Reading a predicted interface on a bacterial hydro-lyase subunit, one substitution at a time

The target is the beta subunit of a bacterial Fe-S hydro-lyase of the tartrate/fumarate subfamily, possibly shown as a single domain.

Target sequence: MKRIYIPDDIEKLERFEVGEWILLNGVLYSARDQACKKLVDMIDKGVELPFNLKDIIIYHMGPSPAPPGRVVGSAGPTTSKRMDPFVAELMRNGVKGFIGKGMRGKEVIEAIKKYKGFYLVTVGGAGAYLGDRIKNMEILAFPELGPEAIYYLEVFDFPAMMAIDSKGNSFWKI

The binder is a 64-residue miniprotein.

Starting binder sequence: MIKTAEEVLEVVFDILLELMKKYGPDSKQFRNLNMRKLFSKIAEKGAKTEEEIRKVTEEFVENQ

Co-folded model of the target and the binder:
């Protein structure tokens, strides 16, 4: 299992193959349904974005309220296929990769191949464990969206598996 | 009965997280863990229930 430090090591993820288990350390950005749509809508309208998308990893997640003494409660991924329509535009604007759960469609695979990105998976049943891997969490954009706001996340040994690699290979063949 | 590849991955990943807490991420059990090989073993054994998948997964990890 390899430890990868983001953003410093982000280019190394281009070399990972489907099925490799990765421990992520550093910075992730949460964005699920409403946040991804709002970002793409702003890009389409030529509106200035609230932060730079270049070389980031988007984690498709909305956090639950933290219990006492914790940064976050549950932080498991949401069904990522719902965000498929937004991926190509986000990647065209610099997003390097995504973390989520479940399969993605062909358009996502094509975008990942085109932009030499990646899709990592983790799982929803591990939400409390994943929440414990998040050491700092701050609202970065769209606070009006509540749990669907974009959060800046600092993670330590956050587990994920390479599910779609930079060559467009996918874990899901059935 | 577990029906889909996505359902199998969710079960397997949860089990692997439990085992990773037990052995540690730097253990020989997890140092070179590869999910494709594990899924091939699950298919080879014909494991279809959560309990059967757990048994195969645990054996796979322990025999690393």
């Amino acid at each position: 299992m390899k430890r990868i430090y983001i953003p410093d090591d982000i280019e190394k993820l281009e070399r990972f193959e489907v099925g490799e288990w990765i421990l992520l350390n550093g910075v992730l950005y949460s964005a699920r349904d409403q946040a991804c749509k709002k970002l793409v809508d702003m890009i389409d309208k030529g509106v200035e974005l609230p932060f730079n998308l270049k070389d980031i990893i988007i984690y498709h997640m909305g956090p639950s309220p933290a219990p006492p003494g914790r940064v976050v409660g549950s932080a498991g991924p949401t069904t990522s296929k719902r965000m498929d329509p937004f991926v190509a535009e986000l990647m065209r604007n610099g997003v390097k990769g995504f973390i989520g759960k479940g399969m993605r469609g062909k358009e996502v695979i094509e975008a990942i191949k085109k932009y030499k990105g990646f899709y990592l998976v983790t799982v929803g049943g591990a939400g409390a464990y994943l929440g414990d891997r998040i050491k700092n969490m701050e609202i970065l954009a769209f606070p009006e969206l509540g749990p669907e706001a974009i959060y800046y996340l600092e993670v330590f040994d956050f587990p994920a598996m390479m599910a779609i690699d930079s060559k467009g290979n996918s874990f899901w063949k059935i | 009965m577990i029906k889909t590849a996505e359902e199998v991955l969710e079960v397997v990943f949860d089990i692997l997280l439990e085992l990773m807490k037990k052995y540690g991420p730097d253990s020989k059990q997890f140092r070179n863990l590869n999910m494709r090989k594990l899924f091939s073993k699950i298919a080879e054994k014909g494991a279809k229930t959560e309990e059967e998948i757990r048994k195969v997964t645990e054996e796979f990890v322990e025999n690393q």

Both the structures and the outcomes described here are computed rather than measured, and any of them could be mistaken.

The site on the target mixes several surfaces. Strands supply W21, L23, V121, P159 and M161, which are mostly greasy. A loop from T122 to G127 is rich in glycine and exposes backbone. F171 and W172 form an aromatic patch, Y129 sits on a helix, and R3 and K101 bring positive charge. The binder meets this site with helix 1, a loop after it, and helix 2. In the starting model, binder F13, L16, L17 and M20 on helix 1 cover target W21 and its neighbors, D26 in the loop forms a salt bridge with target R3, and M35 and F39 on helix 2 reach target F171.

Each round below alters the reference, meaning the best design so far. Substitutions that rank better are carried into the reference; otherwise it stays as it was. Try to answer each question before reading on.

Round 1 takes one residue on helix 1 and makes the substitution L9->V. Does a slightly smaller greasy side chain serve as well?

Prediction: the variant ranks worse than the reference. Binder L9 rests against target W172, and V9 lies against both F171 and W172, so the contacts alone show no loss. A likely reason is that valine, being smaller, covers less of this aromatic surface. The reference keeps L9.

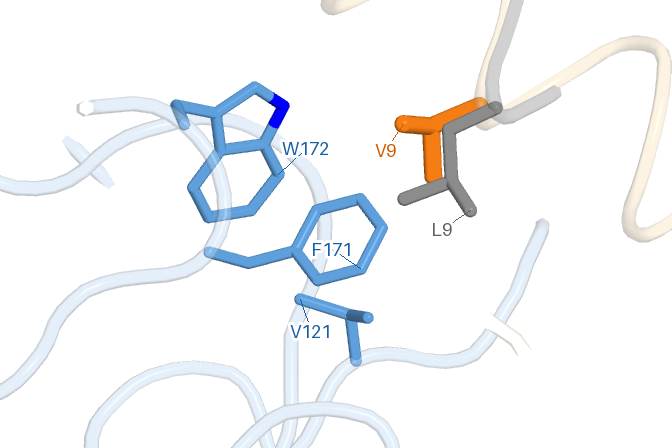
Close-up of L9->V near target V121, F171 and W172, with the old side chain in gray, the new one in orange and the target's residues in blue. These views use one predicted model apiece and draw its polar contacts as dashes; the discussion ignores those that don't recur across predictions.

Round 2 moves to the loop after helix 1 with P25->Q. What happens when a compact, greasy proline becomes a polar glutamine?

Prediction: binding is predicted to weaken. Binder P25 sits against target L23, whereas the model finds no reliable placement for Q25. Glutamine's polar end probably gains little from a greasy leucine. P25 stays.

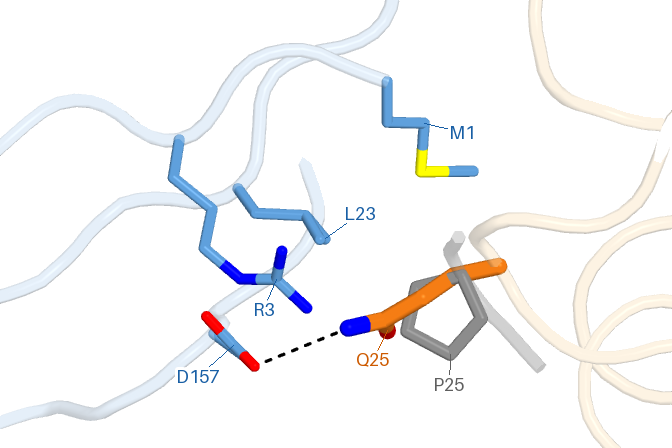
Close-up of P25->Q with target M1, R3, L23 and D157.

Round 3 pairs M20->W/P25->M, one substitution near the end of helix 1 and one in the loop. Can larger side chains fill this region better?

Prediction: the modelled interface deteriorates by a large margin. In the reference, binder M20 touches target M1, W21, Y129 and P159, and P25 touches L23. Neither W20 nor M25 is placed with confidence. The added bulk may not fit, but the pair does not show which substitution costs more. Neither is kept.

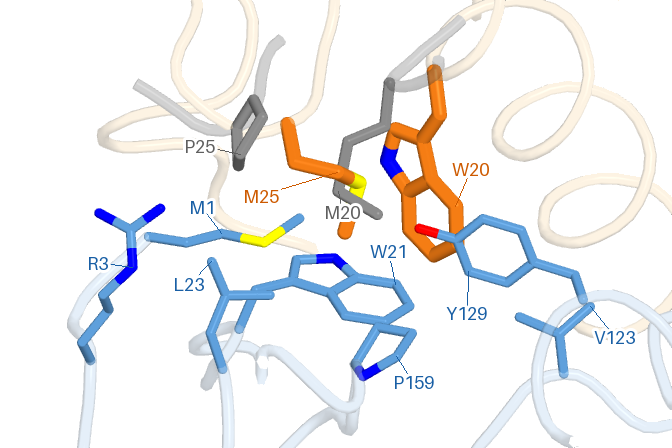
Close-up of M20->W/P25->M with target M1, R3, W21, L23, V123, Y129 and P159.

Round 4 changes two helix 1 positions together, L9->S/F13->R. How does this face of the helix take polar and charged side chains?

Prediction: the pair ranks far worse. Binder L9 had target W172 to rest on, and F13 had W21, T122, V123 and A160; the model cannot place S9 or R13 dependably. Small polar serine and charged arginine are probably poor replacements on a largely greasy surface, though their separate shares are unknown. The reference is unchanged.

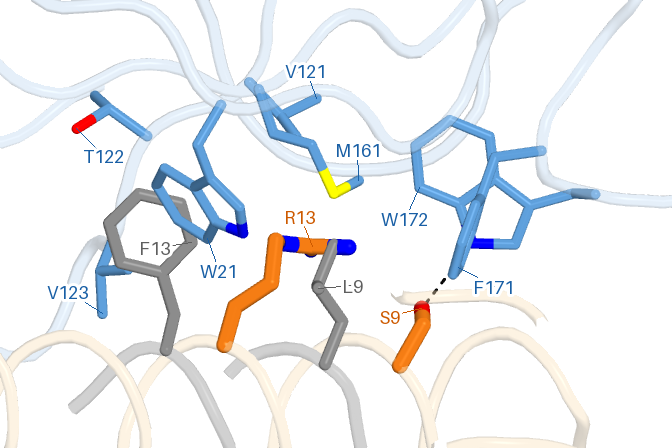
Close-up of L9->S/F13->R with target W21, V121, T122, V123, M161, F171 and W172.

Round 5 turns to helix 2 with M35->Q/R36->M, in effect shifting the greasy side chain along by one position. Is that an even trade?

Prediction: predicted binding is reduced. Q35 keeps the hydrogen bond between its own backbone and that of target G19, and still touches W21 and M161, but it gives up M35's contacts with G19 and F171. M36 keeps R36's contact with V18 and adds F171 and I174. The new contacts evidently do not compensate, perhaps because a polar amide suits the greasy spot under M35 poorly. Both original residues stay.

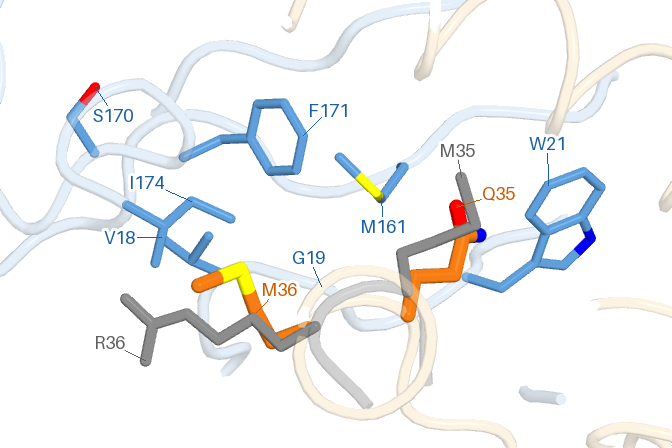
Close-up of M35->Q/R36->M with target V18, G19, W21, M161, S170, F171 and I174.

Round 6 returns to helix 1 with L9->Y/E10->D. Could an aromatic ring help, and does a shorter acid next to it matter?

Prediction: predicted binding is essentially unchanged. Y9 lies against target F171 and W172, where L9 had only W172. E10 merely grazed K101, V123, G124 and G125, and D10 has no lasting contact. Elsewhere, binder L17 gains V123 but loses W21 and P159, and E6 loses G102. Gains and losses may offset each other. With no improvement, the reference remains as it was.

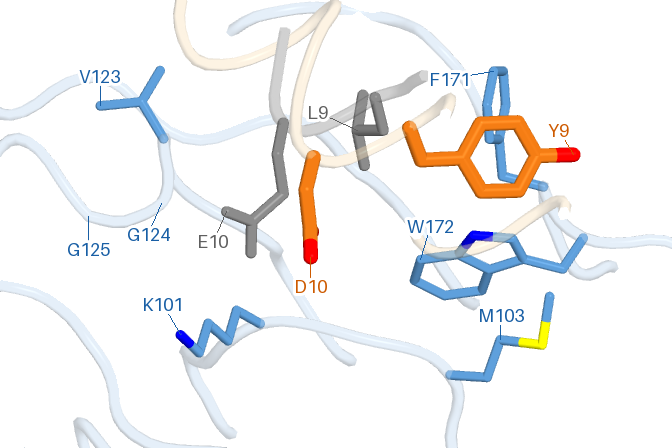
Close-up of L9->Y/E10->D with target K101, M103, V123, G124, G125, F171 and W172.

Round 7 combines E6->L near the start of helix 1 with N32->S in the loop. Is the acid at position 6 replaceable by a greasy residue?

Prediction: the pair is computed to be strongly unfavorable. Binder E6 rests on target G102, and N32 only brushes M1; after the change, neither side chain has a trustworthy position. Losing the negative charge near target K101 may contribute, but the effect of N32->S is not separated. E6 and N32 remain.

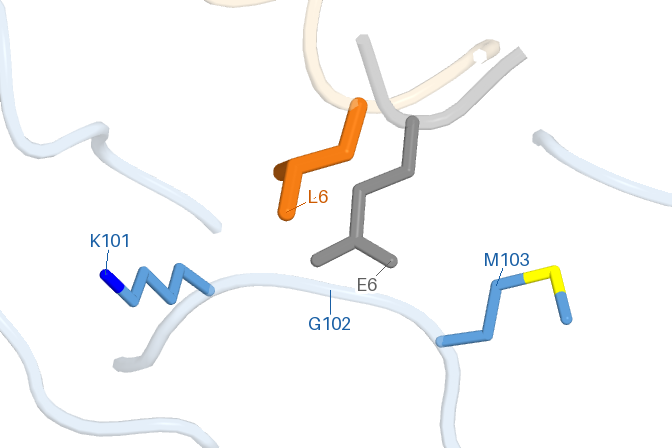
Close-up of E6->L with target K101, G102 and M103.

Round 8 puts a charge on helix 1 and removes one from helix 2: L9->R/R36->I. Does it matter where the positive charge sits?

Prediction: binding is predicted to weaken greatly. The contacts of binder L9 with target W172 and of R36 with V18 both give way to side chains the model cannot settle. Arginine has no acidic partner among the target residues L9 was touching, which may be part of the cost. The pair cannot divide the blame, and the reference holds.

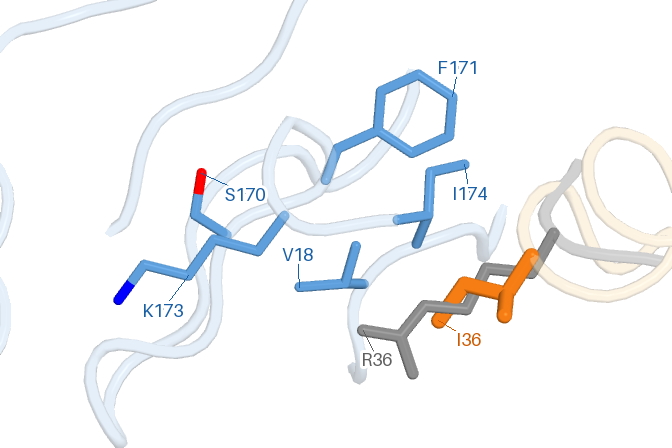
Close-up of R36->I with target V18, S170, F171, K173 and I174.

Round 9 tries E10->D/R31->E, one acid shortened on helix 1 and one charge reversed in the loop. Which contacts would you expect to survive?

Prediction: the variant ranks worse. D10 grazes only target V123, where E10 also skimmed K101, G124 and G125. E31 keeps R31's backbone-to-backbone hydrogen bond with M1. The shorter acid probably reaches less, yet the same shortening came with no net loss in round 6, so the share due to R31->E stays open. Neither substitution is adopted.

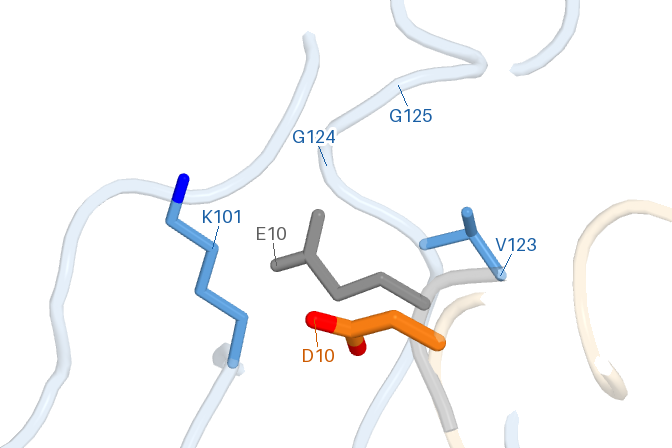
Close-up of E10->D with target K101, V123, G124 and G125.

Round 10 trims the loop and neutralizes a charge on helix 2, F30->V/R36->Q. Can a smaller residue hold the loop in place?

Prediction: the modelled interface deteriorates. Binder F30 lies against target M1 and shares a backbone-to-backbone hydrogen bond with it; V30 just skims M1, and that bond is gone. Q36 keeps V18 and adds F171, while L17 loses W21 and P159. Valine's smaller surface is a plausible cause, but the two substitutions are not separated. The reference keeps F30 and R36.

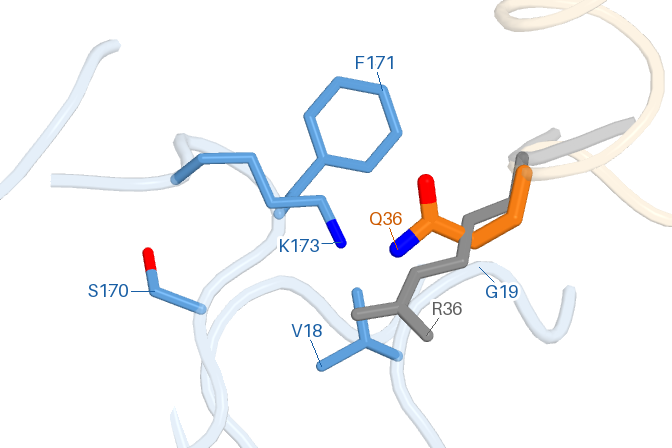
Close-up of R36->Q with target V18, G19, S170, F171 and K173.

Round 11 tests position 6 on its own with E6->R. What does reversing the charge do?

Prediction: predicted binding is reduced. R6 still rests on target G102, just as E6 does, so the listed contacts do not account for the drop. One possible reason is repulsion between the new positive charge and nearby target K101. E6 stays.

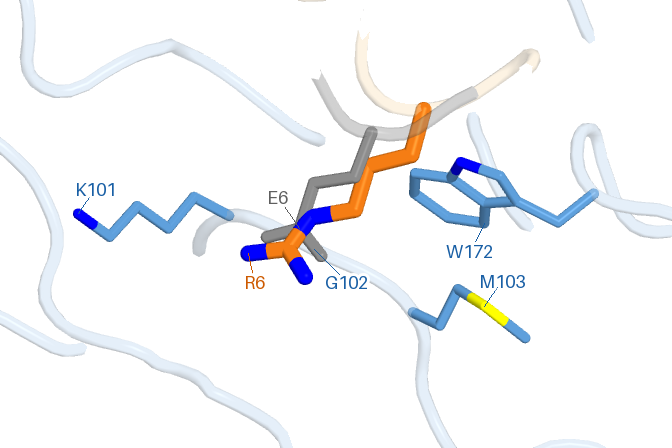
Close-up of E6->R with target K101, G102, M103 and W172.

Round 12 isolates position 20 with M20->Y. Is an aromatic ring with a hydroxyl acceptable at this end of helix 1?

Prediction: the substitution is computed to be unfavorable. M20 touches target M1, W21, Y129 and P159, and the model offers no dependable position for Y20. A rigid ring may adapt to this crowded spot less well than flexible methionine, which would also fit the result with tryptophan in round 3. M20 is retained.

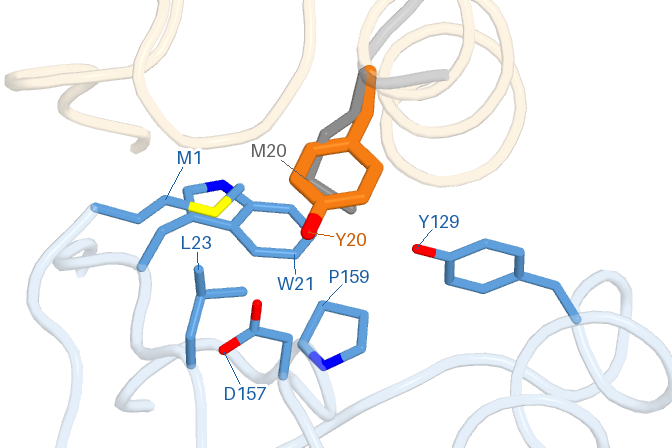
Close-up of M20->Y with target M1, W21, L23, Y129, D157 and P159.

Round 13 changes both helices, E10->L/F39->G. What does each helix lose or gain?

Prediction: the pair ranks worse than the reference. E10's light contacts with target K101, V123, G124 and G125 are replaced by a leucine of uncertain placement. F39 rests on target F171, and G39 is not confidently placed there. Glycine has no side chain to cover that ring, a likely part of the loss, though L10 may contribute too. Both changes are dropped.

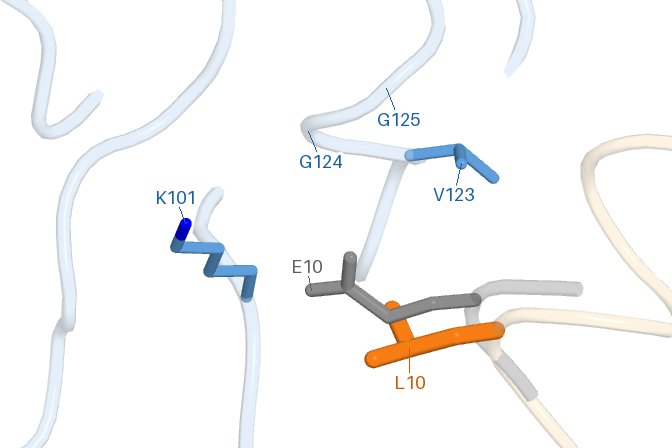
Close-up of E10->L with target K101, V123, G124 and G125.

Round 14 makes two loop substitutions, P25->I/L33->Q. Will a different greasy residue at 25 and a polar one at 33 be tolerated?

Prediction: the pair ranks far worse. Binder P25 had met target L23 and L33 had met W21, but neither I25 nor Q33 has a convincing position. Polar glutamine is probably a poor match for W21, although the fault cannot be assigned to it alone. The loop stays as it was.

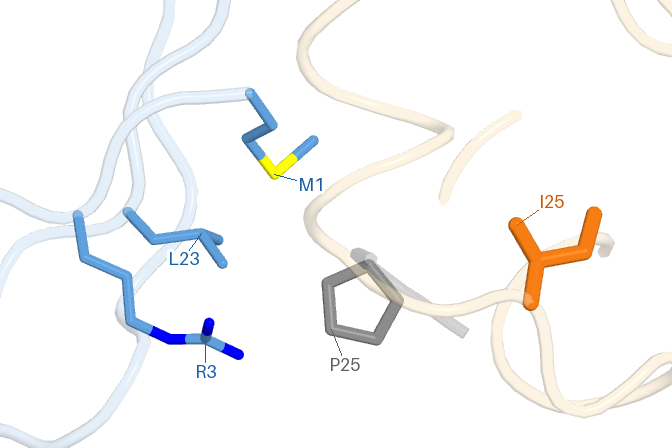
Close-up of P25->I, laid onto the earlier design's pose, with target M1, R3 and L23.

Round 15 reverses a charge in the loop with K28->E. What can a residue away from the contact surface do?

Prediction: the modelled interface improves by a large margin. Neither K28 nor E28 has a steady contact with the target. The differences appear elsewhere: the side chain of binder E10 now hydrogen-bonds to the backbone of target G125, the side chain of R36 does the same with S170, and N34 rests on G19. How a change at 28 leads to these, the contacts do not say. K28->E joins the reference.

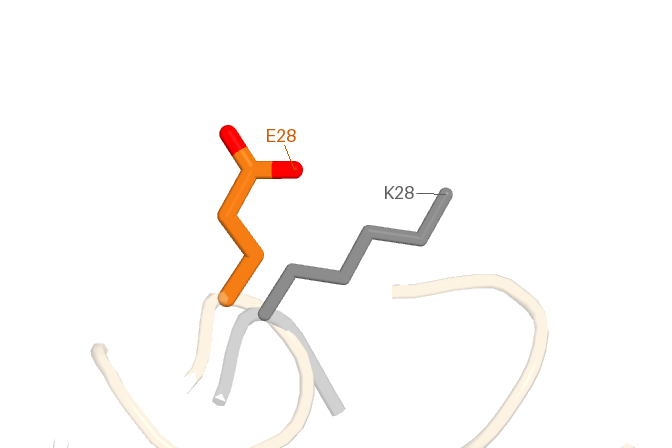
Close-up of K28->E, where no target residue is close enough to be drawn.

Round 16 starts from that new reference and tries F13->L/L33->M. Can these two greasy positions accept other greasy residues?

Prediction: binding is predicted to weaken greatly. L13 keeps F13's contacts with target W21 and V123 but loses T122, P159 and A160, while M33 stays on W21. Binder L9 gains F171 and W172, and D14's side chain gains a hydrogen bond to the backbone of G125. E10, however, loses V123 and its side-chain hydrogen bonds to the backbone of G124 and G125. The contacts do not reveal which substitution is responsible. F13 and L33 stay for now.

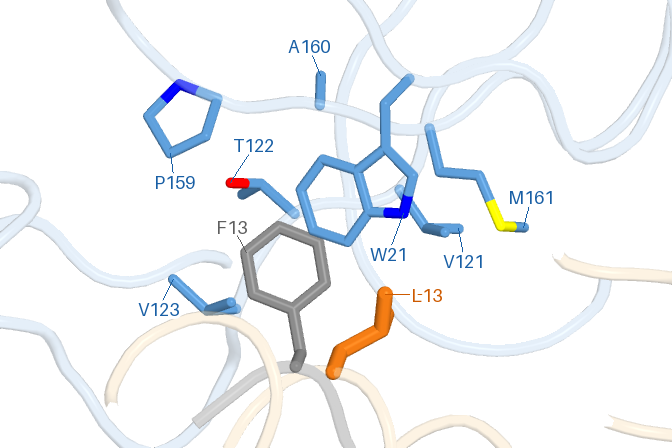
Close-up of F13->L with target W21, V121, T122, V123, P159, A160 and M161.

Round 17 tries the same leucine with a different partner, F13->L/L17->E. What happens when an acid replaces a greasy residue in the middle of helix 1?

Prediction: the pair ranks better. L13 touches target W21, V121, T122 and V123, and its backbone hydrogen-bonds to that of G124. L17 had rested on W21, Y129 and P159; E17 instead meets V123, G124 and Y129, and its side chain hydrogen-bonds to the backbone of G127 and Y129. Binder E6 gains M103, and L9 gains F171 and W172. E10 loses the same contacts as in round 16, so that loss alone cannot explain the earlier setback. Glutamate can bond to exposed backbone where leucine cannot, a likely help here, though the pair is not separated. Both substitutions enter the reference.

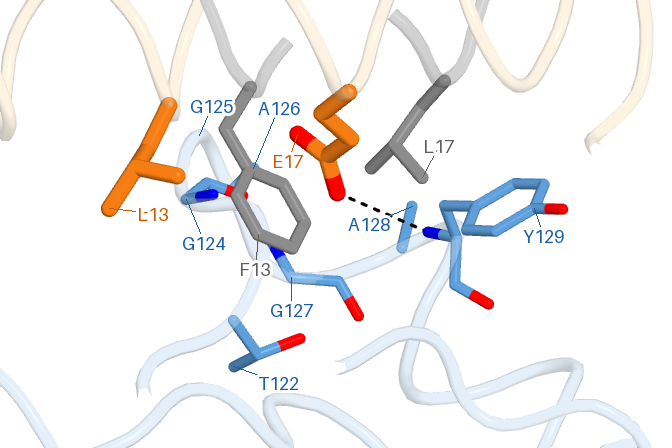
Close-up of F13->L/L17->E with target T122, G124, G125, A126, G127, A128 and Y129.

Round 18 trims further with L13->V/F39->I. How small can these greasy residues become?

Prediction: predicted binding is reduced. V13 keeps the backbone hydrogen bond with target G124 but loses the side-chain contacts with W21, V121, T122 and V123. I39 still rests on F171, as F39 does. Valine's smaller size probably leaves more of the surface uncovered, but a cost from I39 cannot be excluded. L13 and F39 stay.

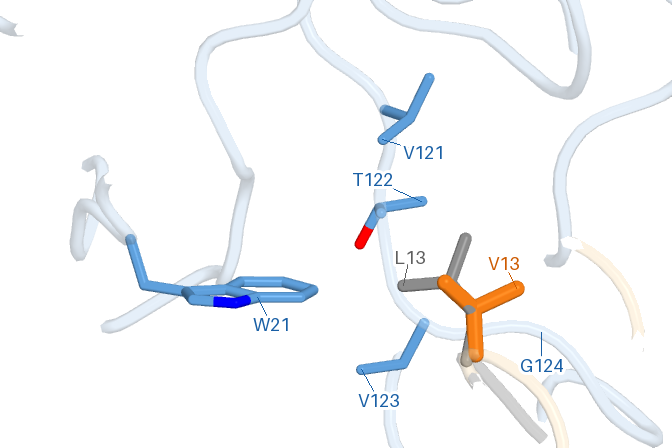
Close-up of L13->V with target W21, V121, T122, V123 and G124.

Round 19 alters two more helix 1 positions, I15->T/K21->E. One becomes polar and the other reverses its charge; does the interface notice?

Prediction: the pair is computed to be favorable. Neither I15 nor T15 has a lasting target contact, and E21 rests on target Y129 much as K21 does. Elsewhere, E6 regains G102, and E17 gains contact with G125 and a side-chain hydrogen bond to its backbone, while losing the one to Y129. L13 loses V123 and its backbone bond with G124. The contacts at the changed positions do not explain the gain, and neither substitution is tested alone. Both are carried forward.

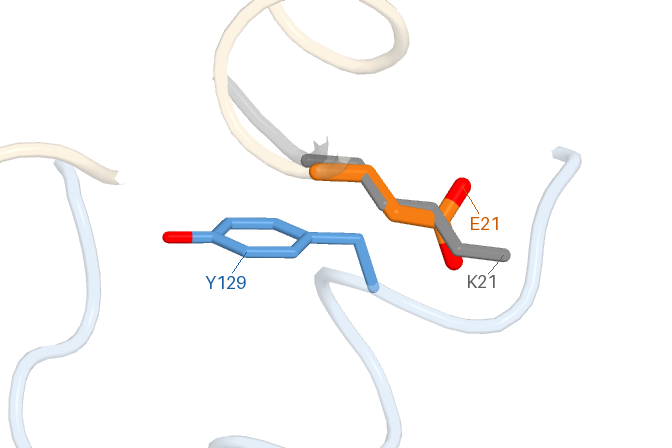
Close-up of K21->E with target Y129.

The last reference is therefore the overall best, and it ranks far better than the starting design. It differs by F13->L, I15->T, L17->E, K21->E and K28->E.

Final binder sequence: MIKTAEEVLEVVLDTLEELMEKYGPDSEQFRNLNMRKLFSKIAEKGAKTEEEIRKVTEEFVENQ

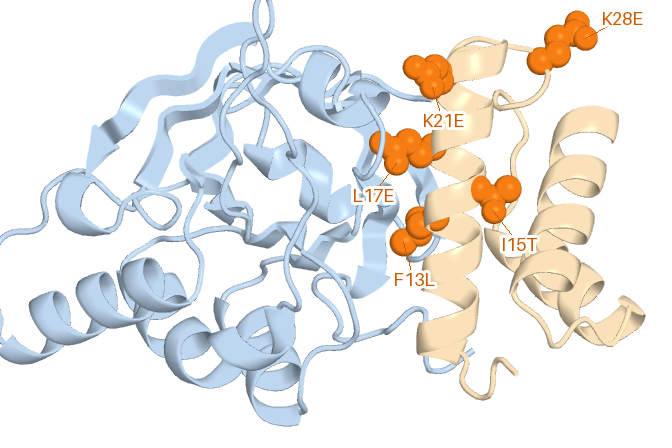
The whole final complex, with the target in pale blue, the binder in pale orange and the side chains that differ from the start as orange spheres.

What does this target want from a binder? The predictions favor a helix with a greasy stripe and well-placed acids. At position 9, leucine suits target F171 and W172; valine ranks worse, tyrosine holds level alongside E10->D, and the pairs containing serine or arginine do far worse. At 13, leucine works in the final design against W21, V121 and T122, but its value seems to depend on its partners, and the pairs with arginine or valine rank worse. Flexible methionine is favored at 20, where tyrosine alone weakens the prediction.

Acids have specific places. Keep glutamate at 6, near K101 and the backbone of M103, since arginine there ranks worse. Glutamate at 17 reaches the backbone of G125 and L130 in the final model, though its benefit was seen only together with F13->L. Glutamate at 10 rests on K101, but the evidence on replacing it is mixed. Glutamate at 28 helps strongly by itself for reasons the contacts leave unclear, so it is no license to scatter acids everywhere.

In the loop, the predictions favor proline at 25 against L23 over glutamine, while D26 keeps its salt bridge with R3 throughout the design's starting and final models. Greasy residues at 30 and 33, methionine at 35 and phenylalanine at 39 are the safer choices, and arginine at 36 is worth keeping, but their replacements were only tried in pairs. Above all, avoid polar or charged side chains facing W21, F171 and W172 unless, like E17, they find exposed backbone to bond with.